# Fitting a nanobody to the surface of MobA

How can a binder cover exposed hydrocarbon while also satisfying the polar groups around it? This site on mobilization protein MobA, from Pasteurellaceae, mixes leucine, isoleucine, valine and methionine with serines, acidic side chains and accessible backbone. Burying nonpolar surface is generally favorable, but a polar group that loses its water needs another partner.

The target sequence, which may be a single domain of MobA, is: MIVKFFKKHGKGKASSCKACVDYLLNKPDDTAQILQGDPRLSQSIADSLDFNNTYTAGCLSFEESDLPEIQKREIMARFEKAMFAGLEPEQYNIAWVQHTDKGRLELNFVIPNVEMTSGKTPTTLLRQGRPPTC

The starting binder, a 120-residue nanobody, is: DVQLVESGGGLVQAGGSLGLSCAASGTIFKYALMGWYRQAPGKQREMVATSANDKVIEYADSAKGRFTISRDNAKNTVYLQMNSLKPEDTAVYYCNYKAYRGGYETVDYWGQGTQVTVSS

Predicted complex (target, then binder):
Amino acid sequence: MIVKFFKKHGKGKASSCKACVDYLLNKPDDTAQILQGDPRLSQSIADSLDFNNTYTAGCLSFEESDLPEIQKREIMARFEKAMFAGLEPEQYNIAWVQHTDKGRLELNFVIPNVEMTSGKTPTTLLRQGRPPTC
Amino acid sequence: DVQLVESGGGLVQAGGSLGLSCAASGTIFKYALMGWYRQAPGKQREMVATSANDKVIEYADSAKGRFTISRDNAKNTVYLQMNSLKPEDTAVYYCNYKAYRGGYETVDYWGQGTQVTVSS
């Protein structure tokens, strides 16, 4: 399993999160599947933010072509526990989209960069510049 | 929890205008999605306009250029100004609020709806 974060180009446009979500969902032959959450809702939250760095996206990339559904849920839960350490589930939003179009399992995520009670970016999401490839 | 009360519906001649209002009570998160949906006779409920914070998120193609959504976060109220109304805009208009339950889960809250009738 390799964790990758998608590179952003320093844009102030809400449309950059739209382009990311469009990419995640627009795959041929049903090779994209929403596993958890609502990517369009995550995009809408990101588009509403009062600051420029509005979202975080990336993927968990596997050598395997698939995994058991229970194991995928455990992996996503562990990722969320690490990513949102110190936050309750009501304080963050995330969506997960599975890709299988490359013949390997990819678990893609999109996160609006807001902590729901304060309206500020969670400190764990302020990291940027990781050069992910998915 | 959350209650939504629409007002401002009625009968109007084609080419006329109406302003709709939706007052929300309870715990309202300003970055959560609020909006207007409509259901015409024999049709499914469809999105008209959505807002989060004080920003427009989306308009349906049928609403662009004629309808304006706005939101007053201090009053927990969302508005829909409808101009250049057409008979095909005749529908029950519903207010919606999407509450977050955890991480990626939501609950939809709906108002009772307000009737808009546009006569030719």

Numbering runs sequentially along each chain and follows no antibody scheme. All structures and binding effects here are computational estimates, which experiments would have to confirm. Each design is built on and compared with the reference, meaning the best design so far, initially the starting nanobody.

## Design 1: Y104L

Y104L, in the binder's CDR3, is predicted to be neutral. The tyrosine hydrogen-bonds to target Q36 and rests against Q36, G37, E80 and I94, whereas leucine only grazes Q36 and G37. Next door, binder G103 trades a backbone hydrogen bond with target P89 for one with G37. That adjustment may compensate for the missing ring and hydroxyl. The reference keeps Y104.

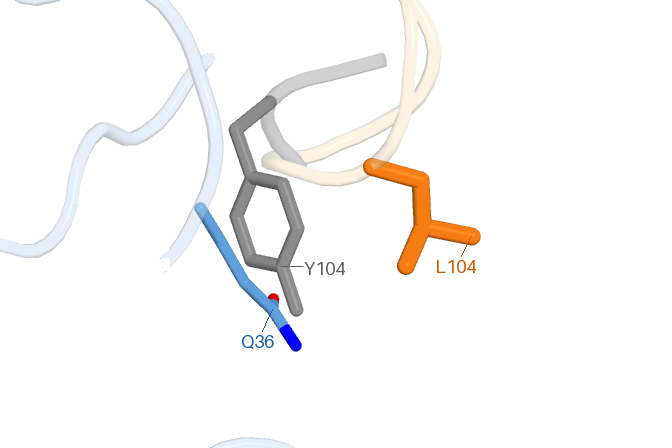
Y104L near target Q36, with the old binder overlaid on the new pose, the old side chain gray, the new one orange and target residues blue. Each close-up shows one of several predicted models, with close polar atoms joined by dashes; the description keeps to bonds found in a majority of the models.

## Design 2: I57L

I57L, in CDR2, is inferior by the score and is dropped. The isoleucine lies against S44 on a target helix, but the leucine variant yields no reliable pose. The side chains are isomers, so branching may matter here, although there are no trustworthy new contacts to explain the loss.

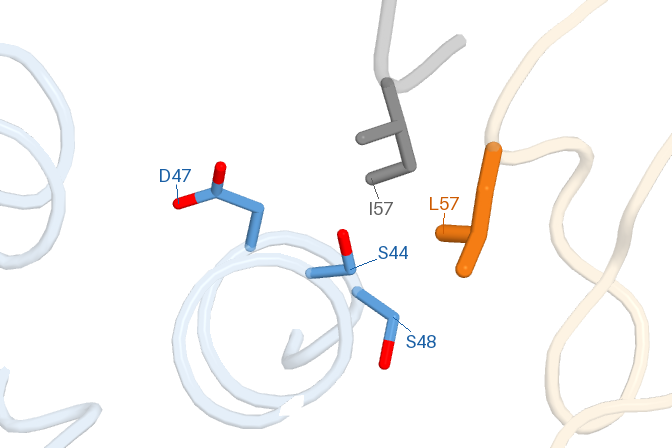
I57L beside target S44, D47 and S48.

## Design 3: Y100E

The CDR3 mutation Y100E is predicted to be neutral. Tyrosine covers the nonpolar target residues L41, I45 and M116. Glutamate instead contacts E90 and N93, hydrogen-bonding to N93, while binder Y104 loses touch with target G37. This position apparently reaches both nonpolar and polar partners, which may let one kind of contact replace another. Y100 stays.

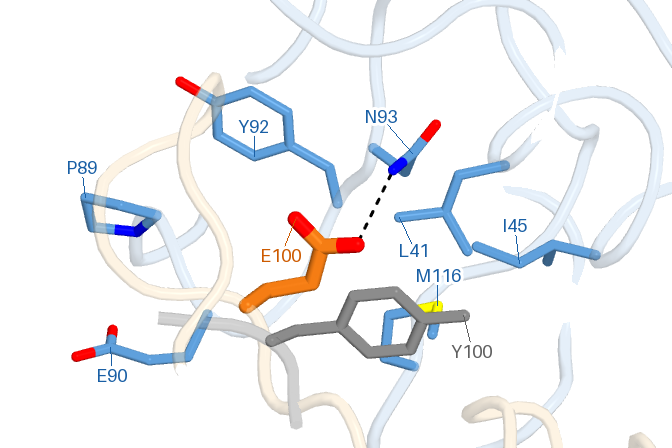
Y100E among target L41, I45, P89, E90, Y92, N93 and M116.

## Design 4: L33V

Shortening a CDR1 side chain with L33V leaves the score about level. Valine still reaches target L41, as leucine does, so a smaller aliphatic group seems sufficient. Binder G103 loses its backbone bonds to target P89 and I94, and Y104 its contact with G37, without an evident overall cost. The reference is unchanged.

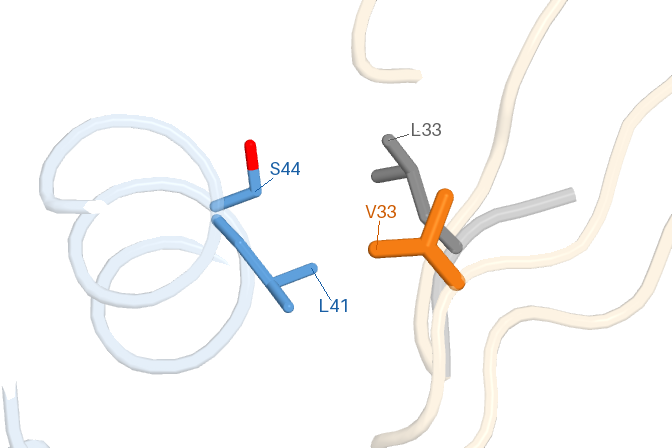
L33V next to target L41 and S44.

## Design 5: Y31D

Y31D, in CDR1, is predicted to be strongly deleterious. The tyrosine ring sits against target L49, V114 and G119; with aspartate, the complex cannot be modelled with confidence. A likely reason is that a short, charged side chain covers this nonpolar patch poorly and is costly to strip of water. The mutation is discarded.

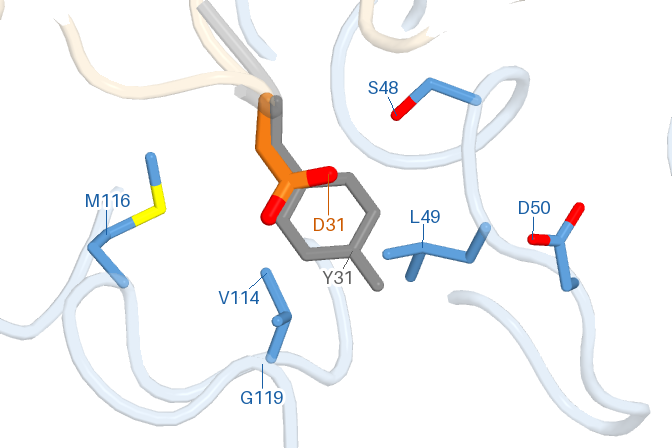
Y31D with target S48, L49, D50, V114, M116 and G119.

## Design 6: Y31L

At the same position, Y31L is predicted to be neutral. Leucine keeps the contacts with target V114 and G119, giving up L49 and adding M116. Binder Y100 shifts from target L41 and I45 toward E90 and Y92, bonding to the Y92 backbone, and binder N53 loses its hydrogen bond to D50. Set beside aspartate, leucine suggests that hydrophobic character matters more here than aromaticity. The reference retains tyrosine.

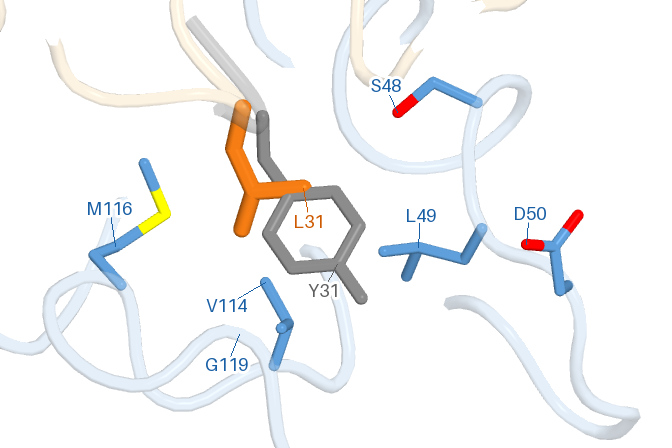
Y31L with target S48, L49, D50, V114, M116 and G119.

## Design 7: A52I

A52I, in CDR2, is predicted to be beneficial. Alanine hardly reaches target S48, while isoleucine settles against S44, I45 and S48 along the helix. Binder Y31 also gains contact with target M116, though N53 loses its hydrogen bond to D50. The larger hydrocarbon probably fills space that alanine leaves empty, which would suit nonpolar I45. This design becomes the reference, and I52 is carried forward.

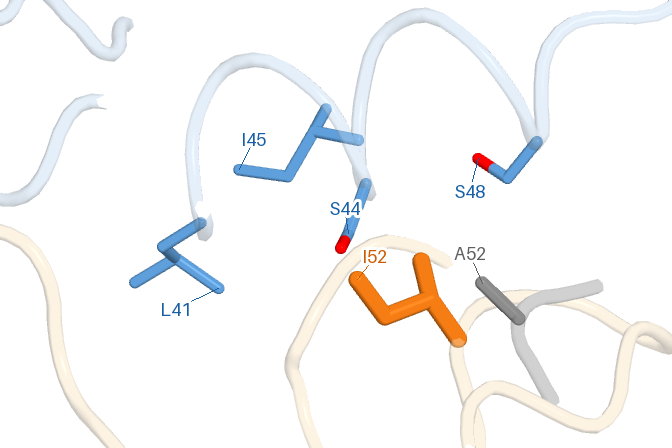
A52I beside target L41, S44, I45 and S48.

## Design 8: Y31R

Y31R is far inferior by the score. In the reference, this CDR1 tyrosine touches target L49, V114, M116 and G119, and replacing it with arginine leaves no dependable pose. Since both charges now fare badly while leucine is tolerated, the patch appears to disfavor charge of either sign. Y31 is kept.

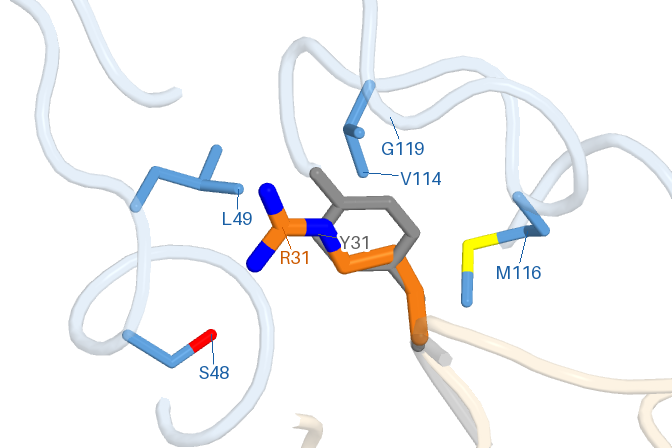
Y31R with target S48, L49, V114, M116 and G119.

## Design 9: Y100F

Removing a CDR3 hydroxyl with Y100F is predicted to be neutral. Phenylalanine preserves the ring's contacts with target L41, I45 and M116, and binder F29 picks up target T117. The hydroxyl seems to contribute little in this pose, where the tyrosine's partners are nonpolar. The mutation is not adopted.

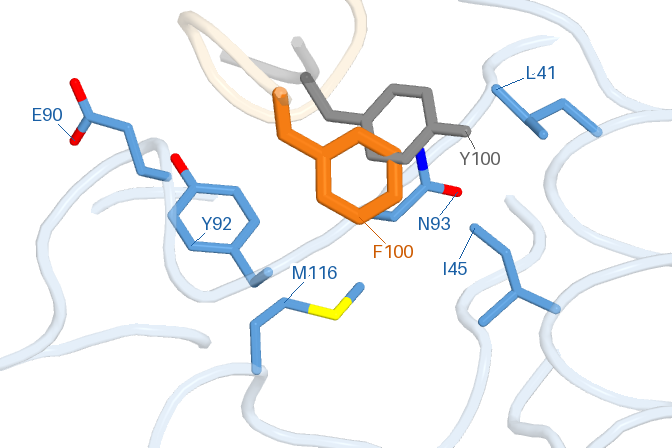
Y100F among target L41, I45, E90, Y92, N93 and M116.

## Design 10: L33W

L33W, in CDR1, is predicted to be deleterious. Tryptophan keeps leucine's contact with target L41 and extends to S44. Binder K98 now meets L41 too, but Y31 loses M116. Given that valine is tolerated, the bulky indole may disturb the fit of neighboring residues, so additional contact need not be an improvement. L33 remains.

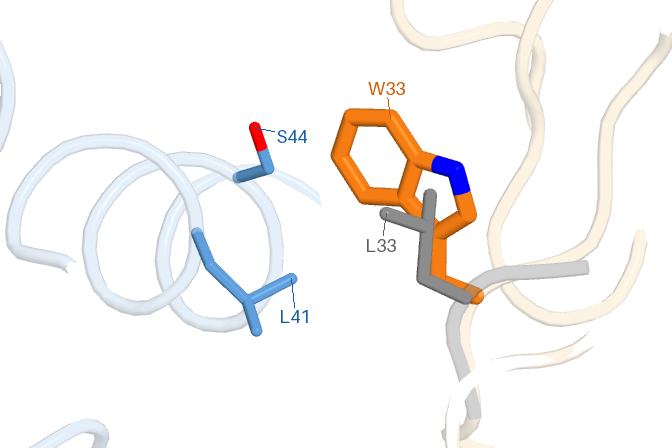
L33W next to target L41 and S44.

## Design 11: K55T

The CDR2 mutation K55T is inferior by the score. Lysine lies against target S48 and forms a salt bridge with D50. Threonine maintains the S48 contact but is short and uncharged, and the salt bridge disappears. As the other contacts hold, losing this charge pair is the likeliest cause. The reference keeps K55.

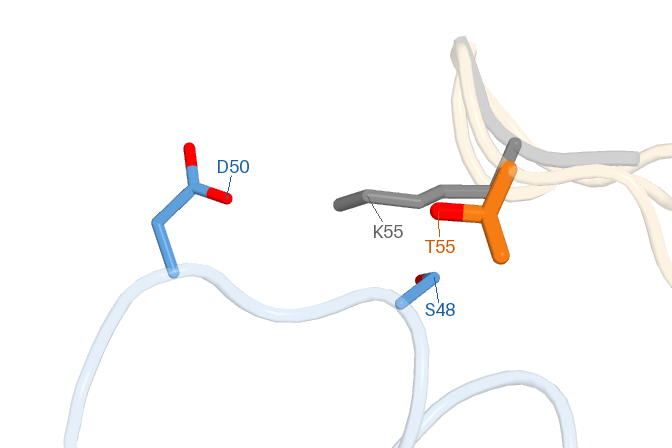
K55T near target S48 and D50.

## Design 12: K98Y

K98Y, in CDR3, is predicted to be strongly beneficial. Lysine only brushes target L41, whereas tyrosine lies against L41 and D38 and hydrogen-bonds to D38. A ring with a polar tip plausibly suits a place where a leucine and a carboxylate sit together.

The rest of the interface adjusts and may share in the gain. Binder Y31 trades target G119 for I45, and N53 engages S48 more fully as I52 leaves it. Binder Y100 now contacts G37, L41, I45 and N93, with hydrogen bonds to S42, N93 and the D38 backbone. This design, carrying A52I and K98Y, becomes the reference.

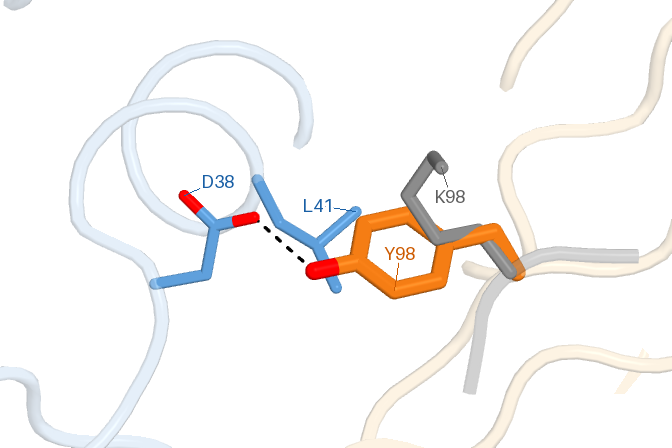
K98Y beside target D38 and L41, with the old binder overlaid on the new pose.

## Design 13: G103R

G103R, in CDR3, is predicted to be deleterious. The glycine backbone hydrogen-bonds to target N93 and to the backbone of P89, Y92 and I94. Arginine replaces this network with a backbone bond to E80 and contact with P89. Binder Y100 loses L41 and moves its backbone partner from D38 to G37, while Y31 loses I45. A side chain here probably prevents the close approach that glycine allows, so G103 stays.

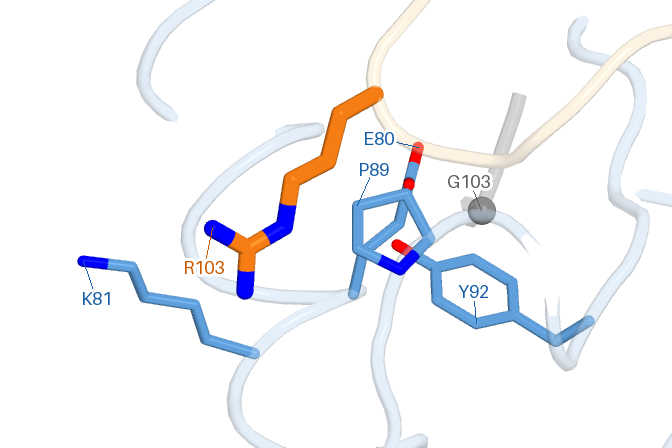
G103R near target E80, K81, P89 and Y92, with the old binder overlaid on the new pose.

## Design 14: G103L

G103L is likewise inferior by the score. Leucine contacts target A77, E80 and P89 and bonds to E80 through its backbone, but glycine's network is again lost. Binder Y98 and Y100 lose interactions with target D38, and Y31 lets go of I45. Similar results from a charged and a nonpolar residue point to bulk or backbone geometry as the problem. Glycine is retained.

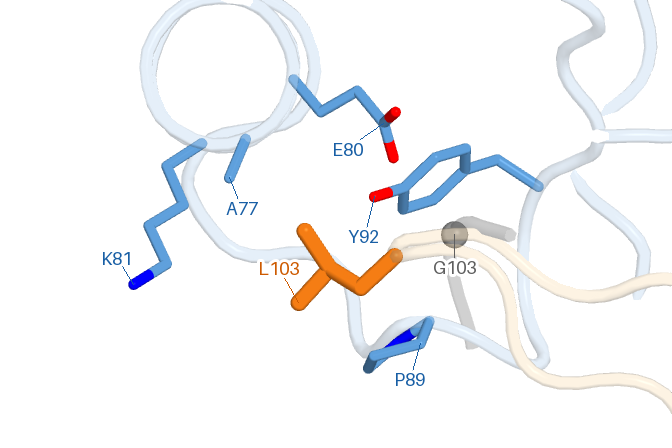
G103L near target A77, E80, K81, P89 and Y92, with the old binder overlaid on the new pose.

## Design 15: G102I

One position earlier in CDR3, G102I is predicted to be deleterious. Glycine makes only glancing contact with target P89 and E90, while isoleucine rests on E80. Binder I28 gains M116 and T117, but Y31 loses I45, and Y100 loses L41 and its bond to the D38 backbone. A β-branched residue may restrict the turn this loop needs, so even a glycine with little contact can matter. G102 stays.

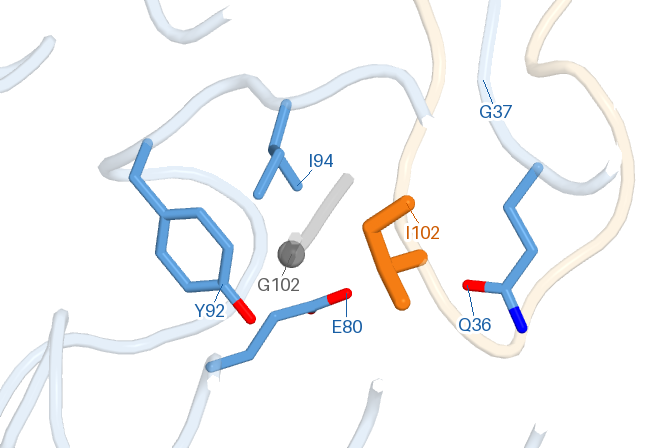
G102I near target Q36, G37, E80, Y92 and I94, with the old binder overlaid on the new pose.

## Design 16: Y100H

Y100H, in CDR3, is predicted to be neutral. Histidine keeps only the contact with target G37, giving up L41, I45 and the hydrogen bonds to D38, S42 and N93. Binder G102 takes over the P89 backbone bond from G103, which also loses Y92. R101 gains target E90, I28 gains M116, and Y31 loses I45. These exchanges do not clearly explain the level outcome, but it matches the tolerance of glutamate and phenylalanine here. The reference is unchanged.

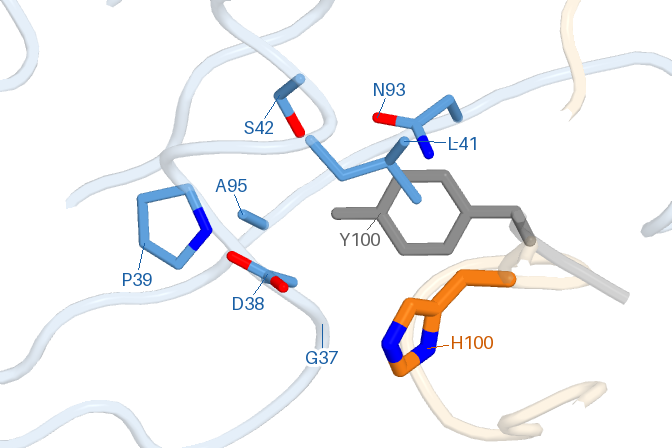
Y100H among target G37, D38, P39, L41, S42, N93 and A95.

## Design 17: Y31R

Y31R, now made alongside both A52I and K98Y, is predicted to be strongly deleterious. The CDR1 tyrosine here covers target I45, L49, V114 and M116, and arginine again gives no credible pose. The gain from K98Y apparently cannot offset a charge facing this hydrophobic patch. Y31 is kept.

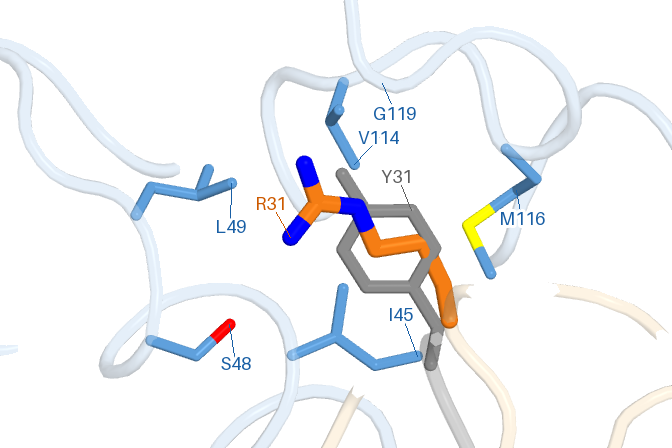
Y31R with target I45, S48, L49, V114, M116 and G119.

## The resulting nanobody

The best overall is design 12, which combines A52I and K98Y. It is far superior to the starting nanobody by the score, and its interface is predicted with confidence.

Its sequence is: DVQLVESGGGLVQAGGSLGLSCAASGTIFKYALMGWYRQAPGKQREMVATSINDKVIEYADSAKGRFTISRDNAKNTVYLQMNSLKPEDTAVYYCNYYAYRGGYETVDYWGQGTQVTVSS

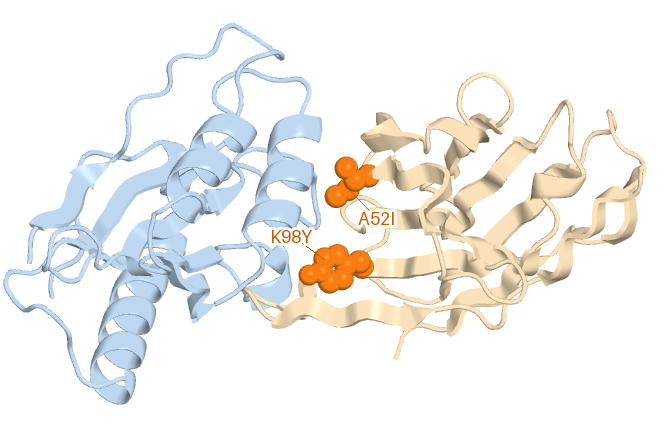
The whole final complex, with the target pale blue, the binder pale orange and the side chains that differ from the start shown as orange spheres.

## What this target wants from a binder

The predictions favor hydrophobic cover with well-placed polar partners. Binder position 31 needs an uncharged, largely nonpolar side chain, tyrosine or leucine among those tried, for the patch around target V114 and M116. Isoleucine at binder position 52 suits the helix at S44 and I45, and tyrosine at 98 serves both L41 and D38. Binder K55 supplies a positive partner for target D50, and N53 hydrogen-bonds to S48. Binder D54 lies close to the like-charged D50, a possible liability that remains untested.

In CDR3, glycines at 102 and 103 are favored, probably because they let the loop bond to the target backbone between P89 and I94. Positions 100 and 104 tolerate the substitutions tried, despite their extensive contacts. Elsewhere, the predictions favor leucine or valine at 33 and isoleucine over leucine at 57. They argue against charge at 31, tryptophan at 33, loss of the salt bridge from 55, and bulky side chains in place of either glycine.